Side-chain substitutions in an antibody against a response regulator receiver protein

Target, a response regulator receiver protein from Virgisporangium, possibly a single domain of it: MSRIVTMDGSPELAAELADVLPRQWRMSTDDPRWVDAIVLVRPDRMRVKRTRAEYPDTPILALVDHDAPVAEVVGVLEAGADACVRDGRPDLVGDHLRAYSGNTPRRFSAA

Starting binder, an antibody Fv with heavy and light variable domains: VH: QVQLQQSGAELVKPGASVKLSCKASGYGSTKGPINWVRQRPEQGLEWIGWIVLRNGVTQYNEKFKGKATLTTDTSSSTAYMQLSRLTSEDSAVYFCARYKLVSVLGYWGQGTLVTVSA VL: DIVMTQSPATLSVTPGDRVSLSCRASQSIGSKLHWYQQKSHESPRLLIKYSKTLASGIPSRFSGSGSGSDFTLSINSVEPEDVGVYYCQNTLQDPPTFGAGTKLELK

Predicted structure:
Amino acid sequence: MSRIVTMDGSPELAAELADVLPRQWRMSTDDPRWVDAIVLVRPDRMRVKRTRAEYPDTPILALVDHDAPVAEVVGVLEAGADACVRDGRPDLVGDHLRAYSGNTPRRFSAA
Amino acid sequence: QVQLQQSGAELVKPGASVKLSCKASGYGSTKGPINWVRQRPEQGLEWIGWIVLRNGVTQYNEKFKGKATLTTDTSSSTAYMQLSRLTSEDSAVYFCARYKLVSVLGYWGQGTLVTVSA
Amino acid sequence: DIVMTQSPATLSVTPGDRVSLSCRASQSIGSKLHWYQQKSHESPRLLIKYSKTLASGIPSRFSGSGSGSDFTLSINSVEPEDVGVYYCQNTLQDPPTFGAGTKLELK
């Protein structure tokens, strides 16, 4: 069964992600009914908080710059991101999505 | 197919308050934030803030803190914006809008005209 | 706040003209720039997202270009129905900010 990922980022990065998606994953259409994961490219803390408020149970991955300070990484995780990926590497995003495919990823500690 | 229905035009005196509503309807379990945007004649669009229907969490543009207060009625899927201590500078059309994706406002209400007349 | 500056303020055109509308950000916003169209007495409508991607149902005569701080909305053959105001919006940070708009009108 296909899983849908949406990205708040550049068209170039979205195309790169599409090229490395695991087989069961597809990039979202313009108006998807459901989203199984969300990728935020260089979000500020407020964008992460808003996205978590909008999608309380959906995995959120934050992509940050290679040289992002540790405080920035901690901040996006505290705001509600489930993972933070440096360098904006699409292959690493694909690896995280692969991990979500088998389980209900949002509730790791509550399972 | 999200639809946003806003309350009707308001004509009010300076110093008064007005409460505008935005009822969300359409498909299913969509619970995302309702955004509010002001459009004054000649001044374009100004983002006021958002409120999450499910739990009332808000974020305000600093410019509008003290002027606008956002609330919700979760049972009716309705967001409210109260505008306080109105002056002629508050005369505008006020829109509500929802994100279609994470950051793009793809669903807009029809707008509510507020006229503040001395 | 990130200031979005649109030019020209008004553009008078004849159907069939090729036109370009400019939007400049006060700092780099990457590709987090979106374009909206607002016709008289209507709500804004999304035209282009992320600088270059047409929204669903938008005619192909519309196109967007640019990244960083300089962006352009182009209409390659203006139709009478394109009259209205065009706004750019930055979404690099919350809260987002809009430009003042460019009014497109017929001669």

The site combined an acidic stretch of the target (Asp8, Asp30, Asp31), hydrophobic strand residues (Ile38, Leu40) and a helix bearing Met46, Arg47, Arg50 and Glu54. Binder residues are marked heavy or light, unmarked residues belong to the target, and numbering runs sequentially along each chain. Every structure and outcome here came from a computational model, with nothing measured in a laboratory. Each round altered the baseline, the best design up to that point.

1. The first round changed heavy Tyr27 to Phe and light Tyr50 to Gly. The heavy tyrosine had rested against Arg33, while the light one had hydrogen-bonded to Asp8 and covered Asp8, Gly9 and Pro11. Carrying both substitutions, the binder formed a far weaker predicted interaction than the baseline. The model could not place it reliably. Losing the light ring was a plausible cause, although the two effects could not be separated.

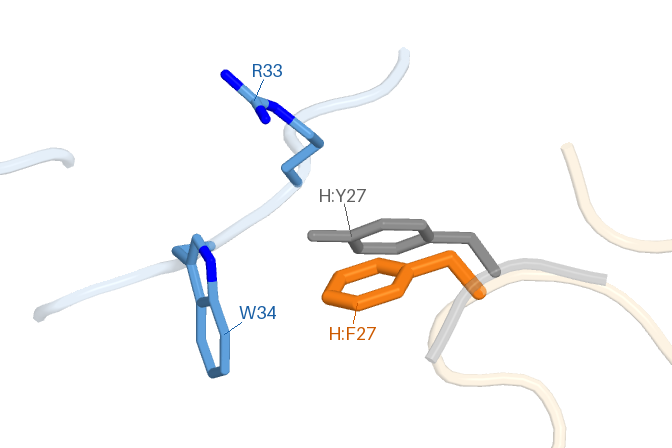
Heavy Tyr27 to Phe, overlaid on the earlier pose near Arg33 and Trp34, with the old side chain gray, the new one orange and target residues blue. Each close-up shows one of several predicted models, with close polar atoms joined by dashes; the text counts only contacts that most of the models share.

2. Heavy Trp50, which lay against Arg50, was changed to Gln. Predicted affinity fell sharply, and again no dependable pose emerged. An indole offers arginine a broad, electron-rich face, which glutamine presumably could not replace.

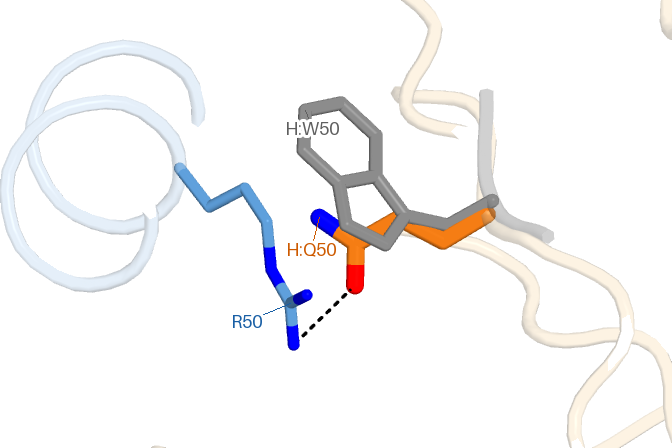
Heavy Trp50 to Gln, with target Arg50.

3. Heavy Pro33 to Ser replaced a ring that had touched Arg50 and Glu54. The model indicated that binding would probably be improved, and this design became the baseline. Serine hydrogen-bonded to Glu54 through both backbone and side chain, and heavy Val52 settled against Glu54 too. Proline has neither a backbone NH nor a hydroxyl, so the new donors likely outweighed the loss of a salt bridge between light Lys52 and Glu12.

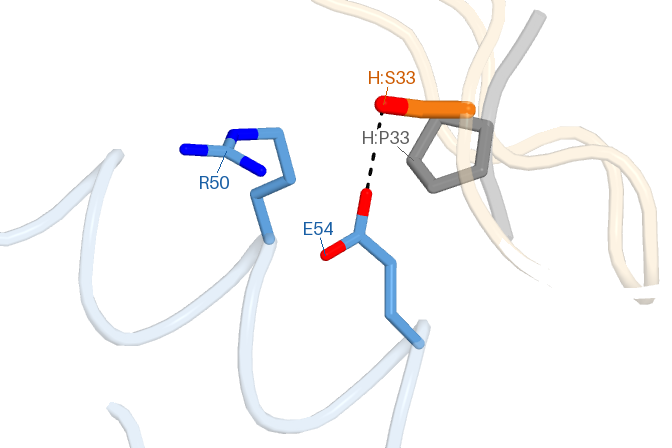
Heavy Pro33 to Ser, with target Arg50 and Glu54.

4. This round paired heavy Arg54 to Met with light Asp94 to Asn. The arginine had touched Pro56, and the aspartate had formed a salt bridge with Arg47 while sitting near the like-charged Asp44. The computed interaction was much weaker than the baseline's. Methionine made no lasting contact, asparagine only grazed Asp44 and Met46, and hydrogen bonds to Asp8 disappeared elsewhere. Neutralizing the partner of Arg47 may have contributed, but neither substitution was tested alone.

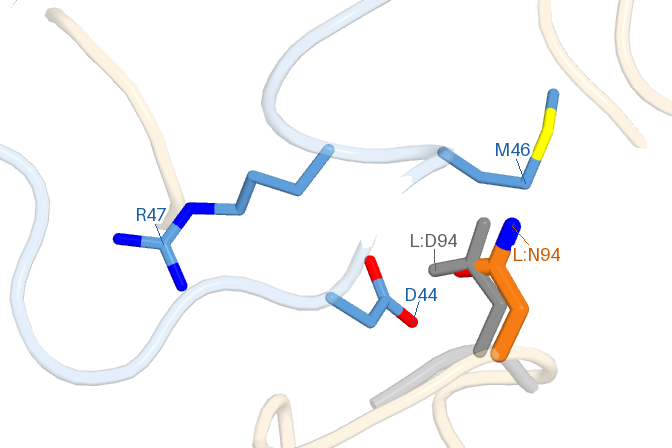
Light Asp94 to Asn, with target Asp44, Met46 and Arg47.

5. Heavy Val102 to Leu came with light Lys32 to Tyr. The valine had touched Asp8 and bonded to Arg50 through its backbone, and the lysine had hydrogen-bonded to the Val41 backbone. Expected affinity rose, and both substitutions were carried forward. Leucine kept those contacts and also reached Thr6, Met7 and Ile38. Tyrosine retained the Val41 bond, added bonds to Arg47 and the Asp8 backbone, and packed against all three residues and Gly9. The salt bridge from light Lys52 to Glu12 also returned. Fuller packing probably helped, though the credit belonged to the pair.

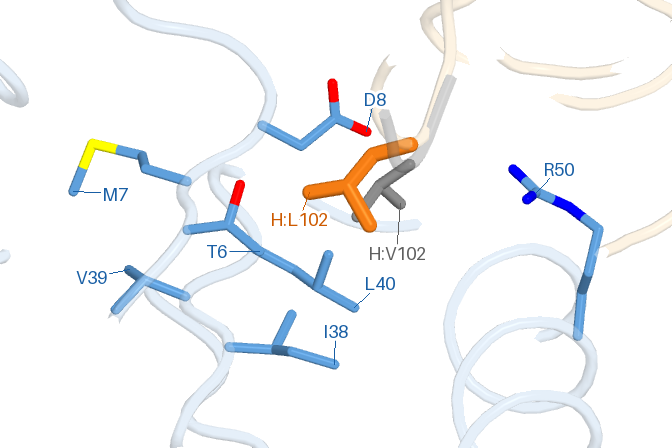
Heavy Val102 to Leu, with target Thr6, Met7, Asp8, Ile38, Val39, Leu40 and Arg50.

6. Heavy Tyr27 to Trp and heavy Tyr99 to Lys replaced rings lying against Arg33 and Arg50, respectively. Modelled binding was severely compromised. Tryptophan found no stable contact, and lysine gained a salt bridge with Glu54 but brought positive charge close to Arg50. Heavy Leu102 also lost its backbone bond to Arg50. Repulsion and lost aromatic packing could both have played a part.

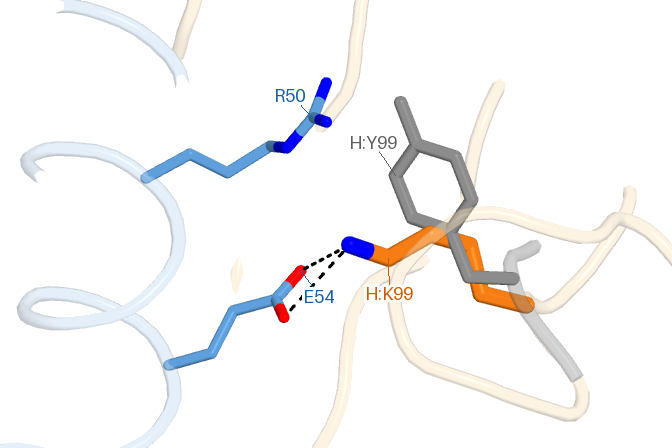
Heavy Tyr99 to Lys, with target Arg50 and Glu54.

7. Heavy Leu102 to Trp was combined with light Lys52 to Arg. The leucine had nestled among Thr6, Met7, Asp8 and Ile38, and the lysine had paired with Glu12. The predicted interaction fell far short of the baseline's. Tryptophan kept the backbone bond to Arg50 but packed only on Asp8 and Leu40, while arginine scarcely reached Glu12. The indole may have been too bulky for leucine's niche, although the lost salt bridge offered another explanation.

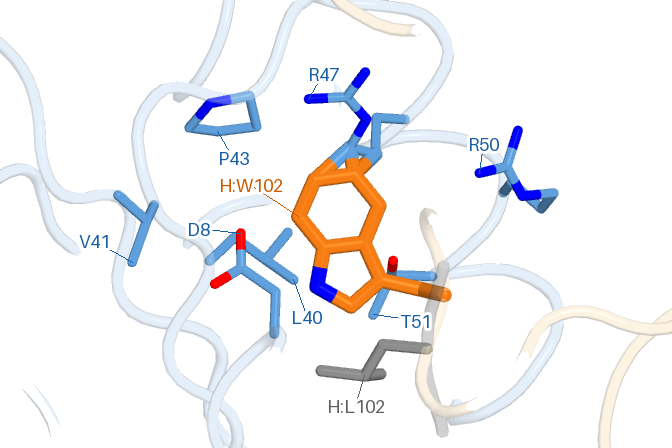
Heavy Leu102 to Trp, with target Asp8, Leu40, Val41, Pro43, Arg47, Arg50 and Thr51.

8. Light Pro95, which had no persistent target contact, was changed to Gln. Computed affinity rose, making this the new baseline. Glutamine also stayed clear of the target, but the backbones of light Leu92 and light Gln93 now hydrogen-bonded to Arg47, and heavy Trp50 reached Met46. Light Tyr32 gave up its Arg47 contacts and its bond to the Asp8 backbone. Removing proline's constraint probably let the third light loop settle around Arg47.

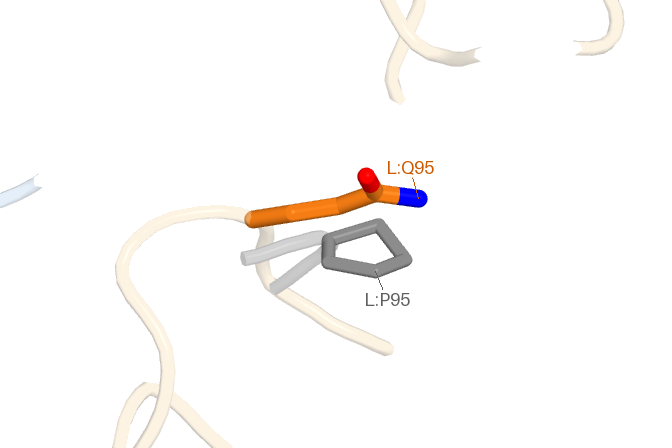
Light Pro95 to Gln, with no target residue close enough to draw.

9. This round made light Tyr32 to Arg and light Asp94 to Arg. The tyrosine had covered Asp8 and Gly9 and bonded to the Val41 backbone. The aspartate had formed salt bridges with Arg47 and Arg50, touched Met46 and bonded to Asp44 through its backbone. Binding was predicted to be badly compromised. Light Arg32 gained a salt bridge with Asp8 but sat near Arg42 and Arg47, while light Arg94 kept only the Asp44 bond. Added positive charge likely suited this arginine-rich patch poorly.

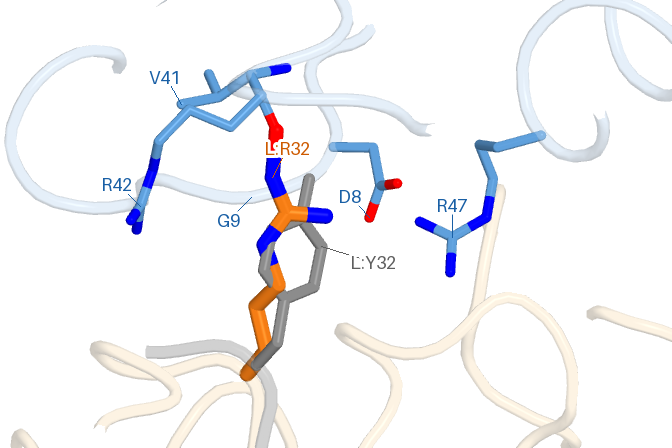
Light Tyr32 to Arg, with target Asp8, Gly9, Val41, Arg42 and Arg47.

10. Heavy Tyr107 to Phe removed the hydroxyl from a residue that had both touched and hydrogen-bonded to Asp31. The modelled interaction roughly matched the baseline's, and tyrosine was retained. Phenylalanine preserved the packing, suggesting that the hydrogen bond added little.

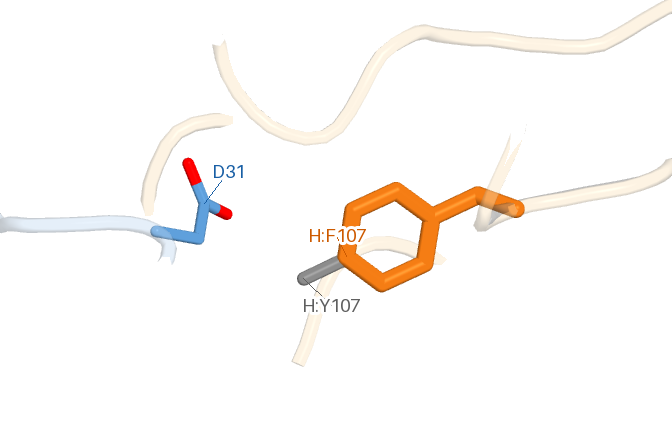
Heavy Tyr107 to Phe, with target Asp31.

11. Heavy Gly32, in faint contact with Glu54, was changed to Tyr. Predicted affinity held steady, so the baseline stood. The ring only brushed Asp31, Pro32, Glu54 and Tyr55, and heavy Arg54 lost contact with Glu54. There was apparently room for bulk, but no snug pocket to reward it.

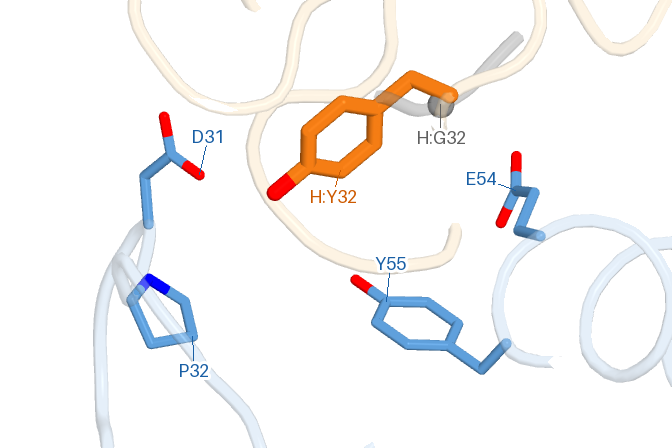
Heavy Gly32 to Tyr, with target Asp31, Pro32, Glu54 and Tyr55.

12. Heavy Arg54 to Lys altered a side chain that had lain against Glu54 and Pro56. Computed binding was essentially untouched, and arginine stayed. Lysine kept the charge but hardly met Pro56, so close packing here seemed dispensable. This pointed tentatively toward light Asp94 in round 4, although methionine had also removed a charge.

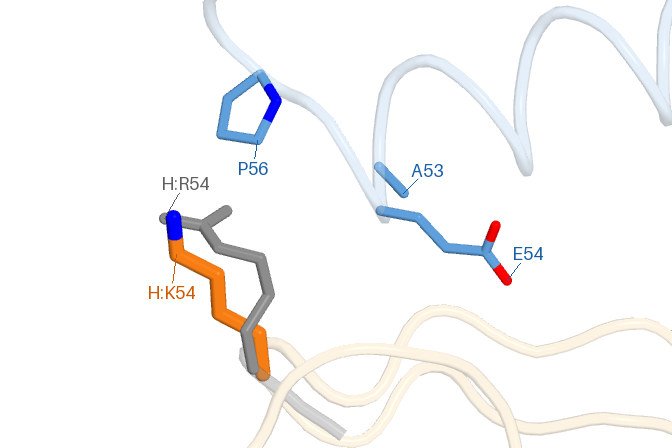
Heavy Arg54 to Lys, with target Ala53, Glu54 and Pro56.

13. Heavy Ser33 to Asp and heavy Ser103 to Arg replaced hydrogen-bond partners of Glu54 and Asp8, respectively. The predicted interaction was weaker than the baseline's. Aspartate kept the backbone bond and touched Arg50, but set a negative charge beside Glu54. Arginine formed a salt bridge with Asp8 and bonded to the Asp8 and Val41 backbones, yet approached Arg47, while heavy Leu102 lost Met7 and Ile38. Like-charge repulsion and disturbed packing plausibly outweighed the new bonds.

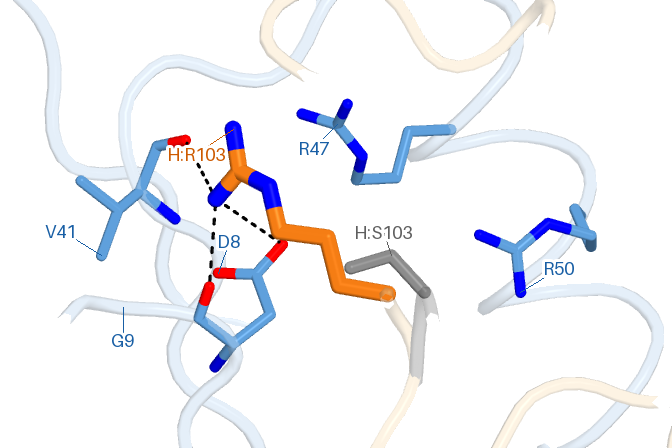
Heavy Ser103 to Arg, with target Asp8, Gly9, Val41, Arg47 and Arg50.

14. Heavy Val57, which rested on Ala53, was changed to Ala. Expected affinity stayed about level, and the substitution was not kept. Contact with Ala53 became marginal, and hydrogen bonds from heavy Asn55 to Ala53 and from the heavy Ser33 backbone to Glu54 vanished. The contacts did not explain why these losses cost so little.

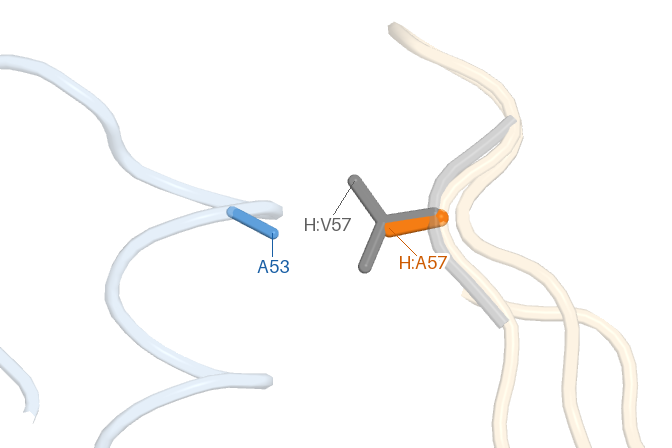
Heavy Val57 to Ala, with target Ala53.

15. Heavy Tyr27 to His accompanied light Tyr50 to Arg. As before, the heavy ring had touched Arg33, and the light ring had bonded to Asp8 and spanned Asp8, Gly9 and Pro11. Modelled binding suffered greatly. Histidine kept the Arg33 contact and added a hydrogen bond, whereas arginine touched Gly9 and Pro11 but missed Asp8 despite its complementary charge. That made the light substitution the likelier cause, though it was not isolated.

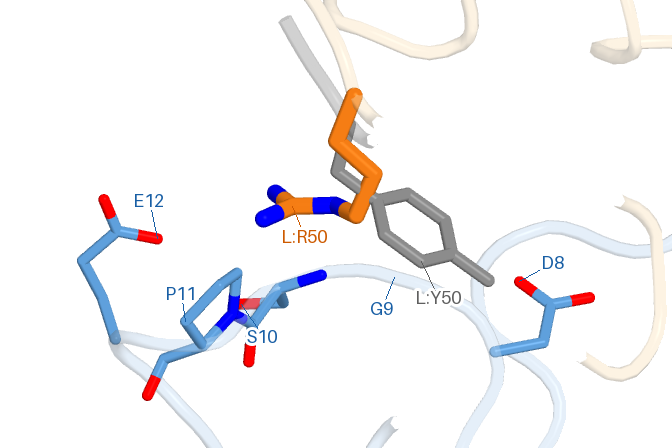
Light Tyr50 to Arg, with target Asp8, Gly9, Ser10, Pro11 and Glu12.

16. Light Tyr32 to Glu replaced the ring that covered Asp8 and Gly9 and bonded to the Val41 backbone. The computed interaction was weaker than the baseline's. Glutamate barely reached Gly9, heavy Ser103 lost its bond to Asp8, and heavy Leu102 slipped off Ile38. Lysine, tyrosine and arginine could all donate a hydrogen bond to Val41. Glutamate could not, and Asp8 may also have repelled it.

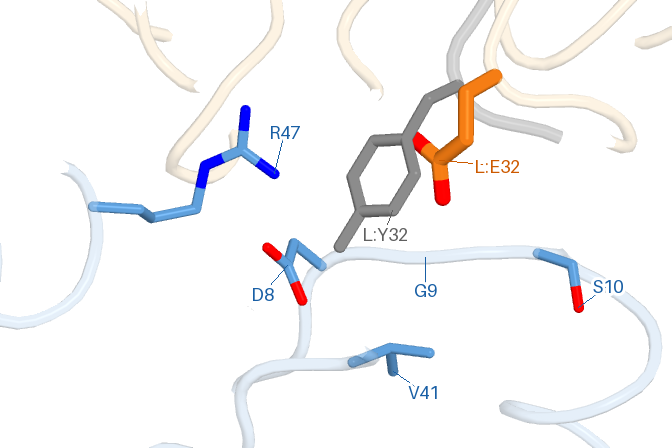
Light Tyr32 to Glu, with target Asp8, Gly9, Ser10, Val41 and Arg47.

The best design was that of round 8, combining heavy Pro33 to Ser, heavy Val102 to Leu, light Lys32 to Tyr and light Pro95 to Gln. Its interface was modelled with confidence, and its predicted binding was far better than that of the starting binder.

Final binder: VH: QVQLQQSGAELVKPGASVKLSCKASGYGSTKGSINWVRQRPEQGLEWIGWIVLRNGVTQYNEKFKGKATLTTDTSSSTAYMQLSRLTSEDSAVYFCARYKLLSVLGYWGQGTLVTVSA VL: DIVMTQSPATLSVTPGDRVSLSCRASQSIGSYLHWYQQKSHESPRLLIKYSKTLASGIPSRFSGSGSGSDFTLSINSVEPEDVGVYYCQNTLQDQPTFGAGTKLELK

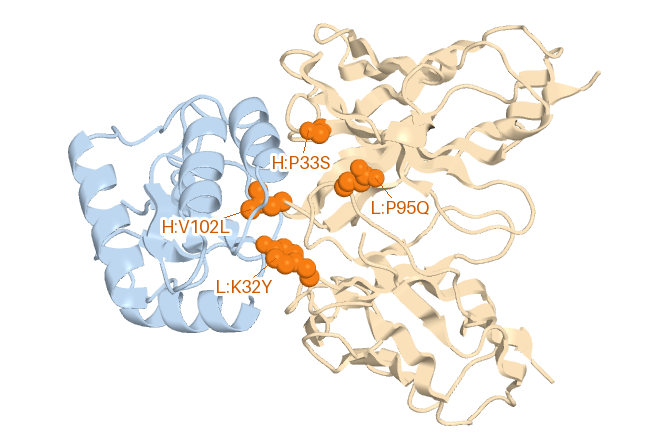
The final complex, with the target pale blue, the binder pale orange and side chains that differ from the start as orange spheres.

Along the target helix, the predictions favored aromatic faces against Arg50 (heavy Trp50 and heavy Tyr99), a small neutral donor for Glu54 (heavy Ser33), and an acid for Arg47 and Arg50 (light Asp94), in a loop freed of light Pro95. Around Asp8, they favored neutral hydroxyl-bearing residues (light Tyr32, light Tyr50 and heavy Ser103), with a medium aliphatic side chain, heavy Leu102, reaching Met7 and Ile38. Several of these preferences rested on paired substitutions and were less certain, as was the case for keeping heavy Tyr27. Heavy positions 32, 54, 57 and 107 tolerated the single changes tried without predicted gain.

The predictions argued against stripping the central aromatic rings, overfilling heavy position 102, placing positive charge near Arg47 or Arg50, and placing acids beside Asp8 or Glu54. On this closely mixed charged surface, a new salt bridge did not rescue designs that also brought like charges together.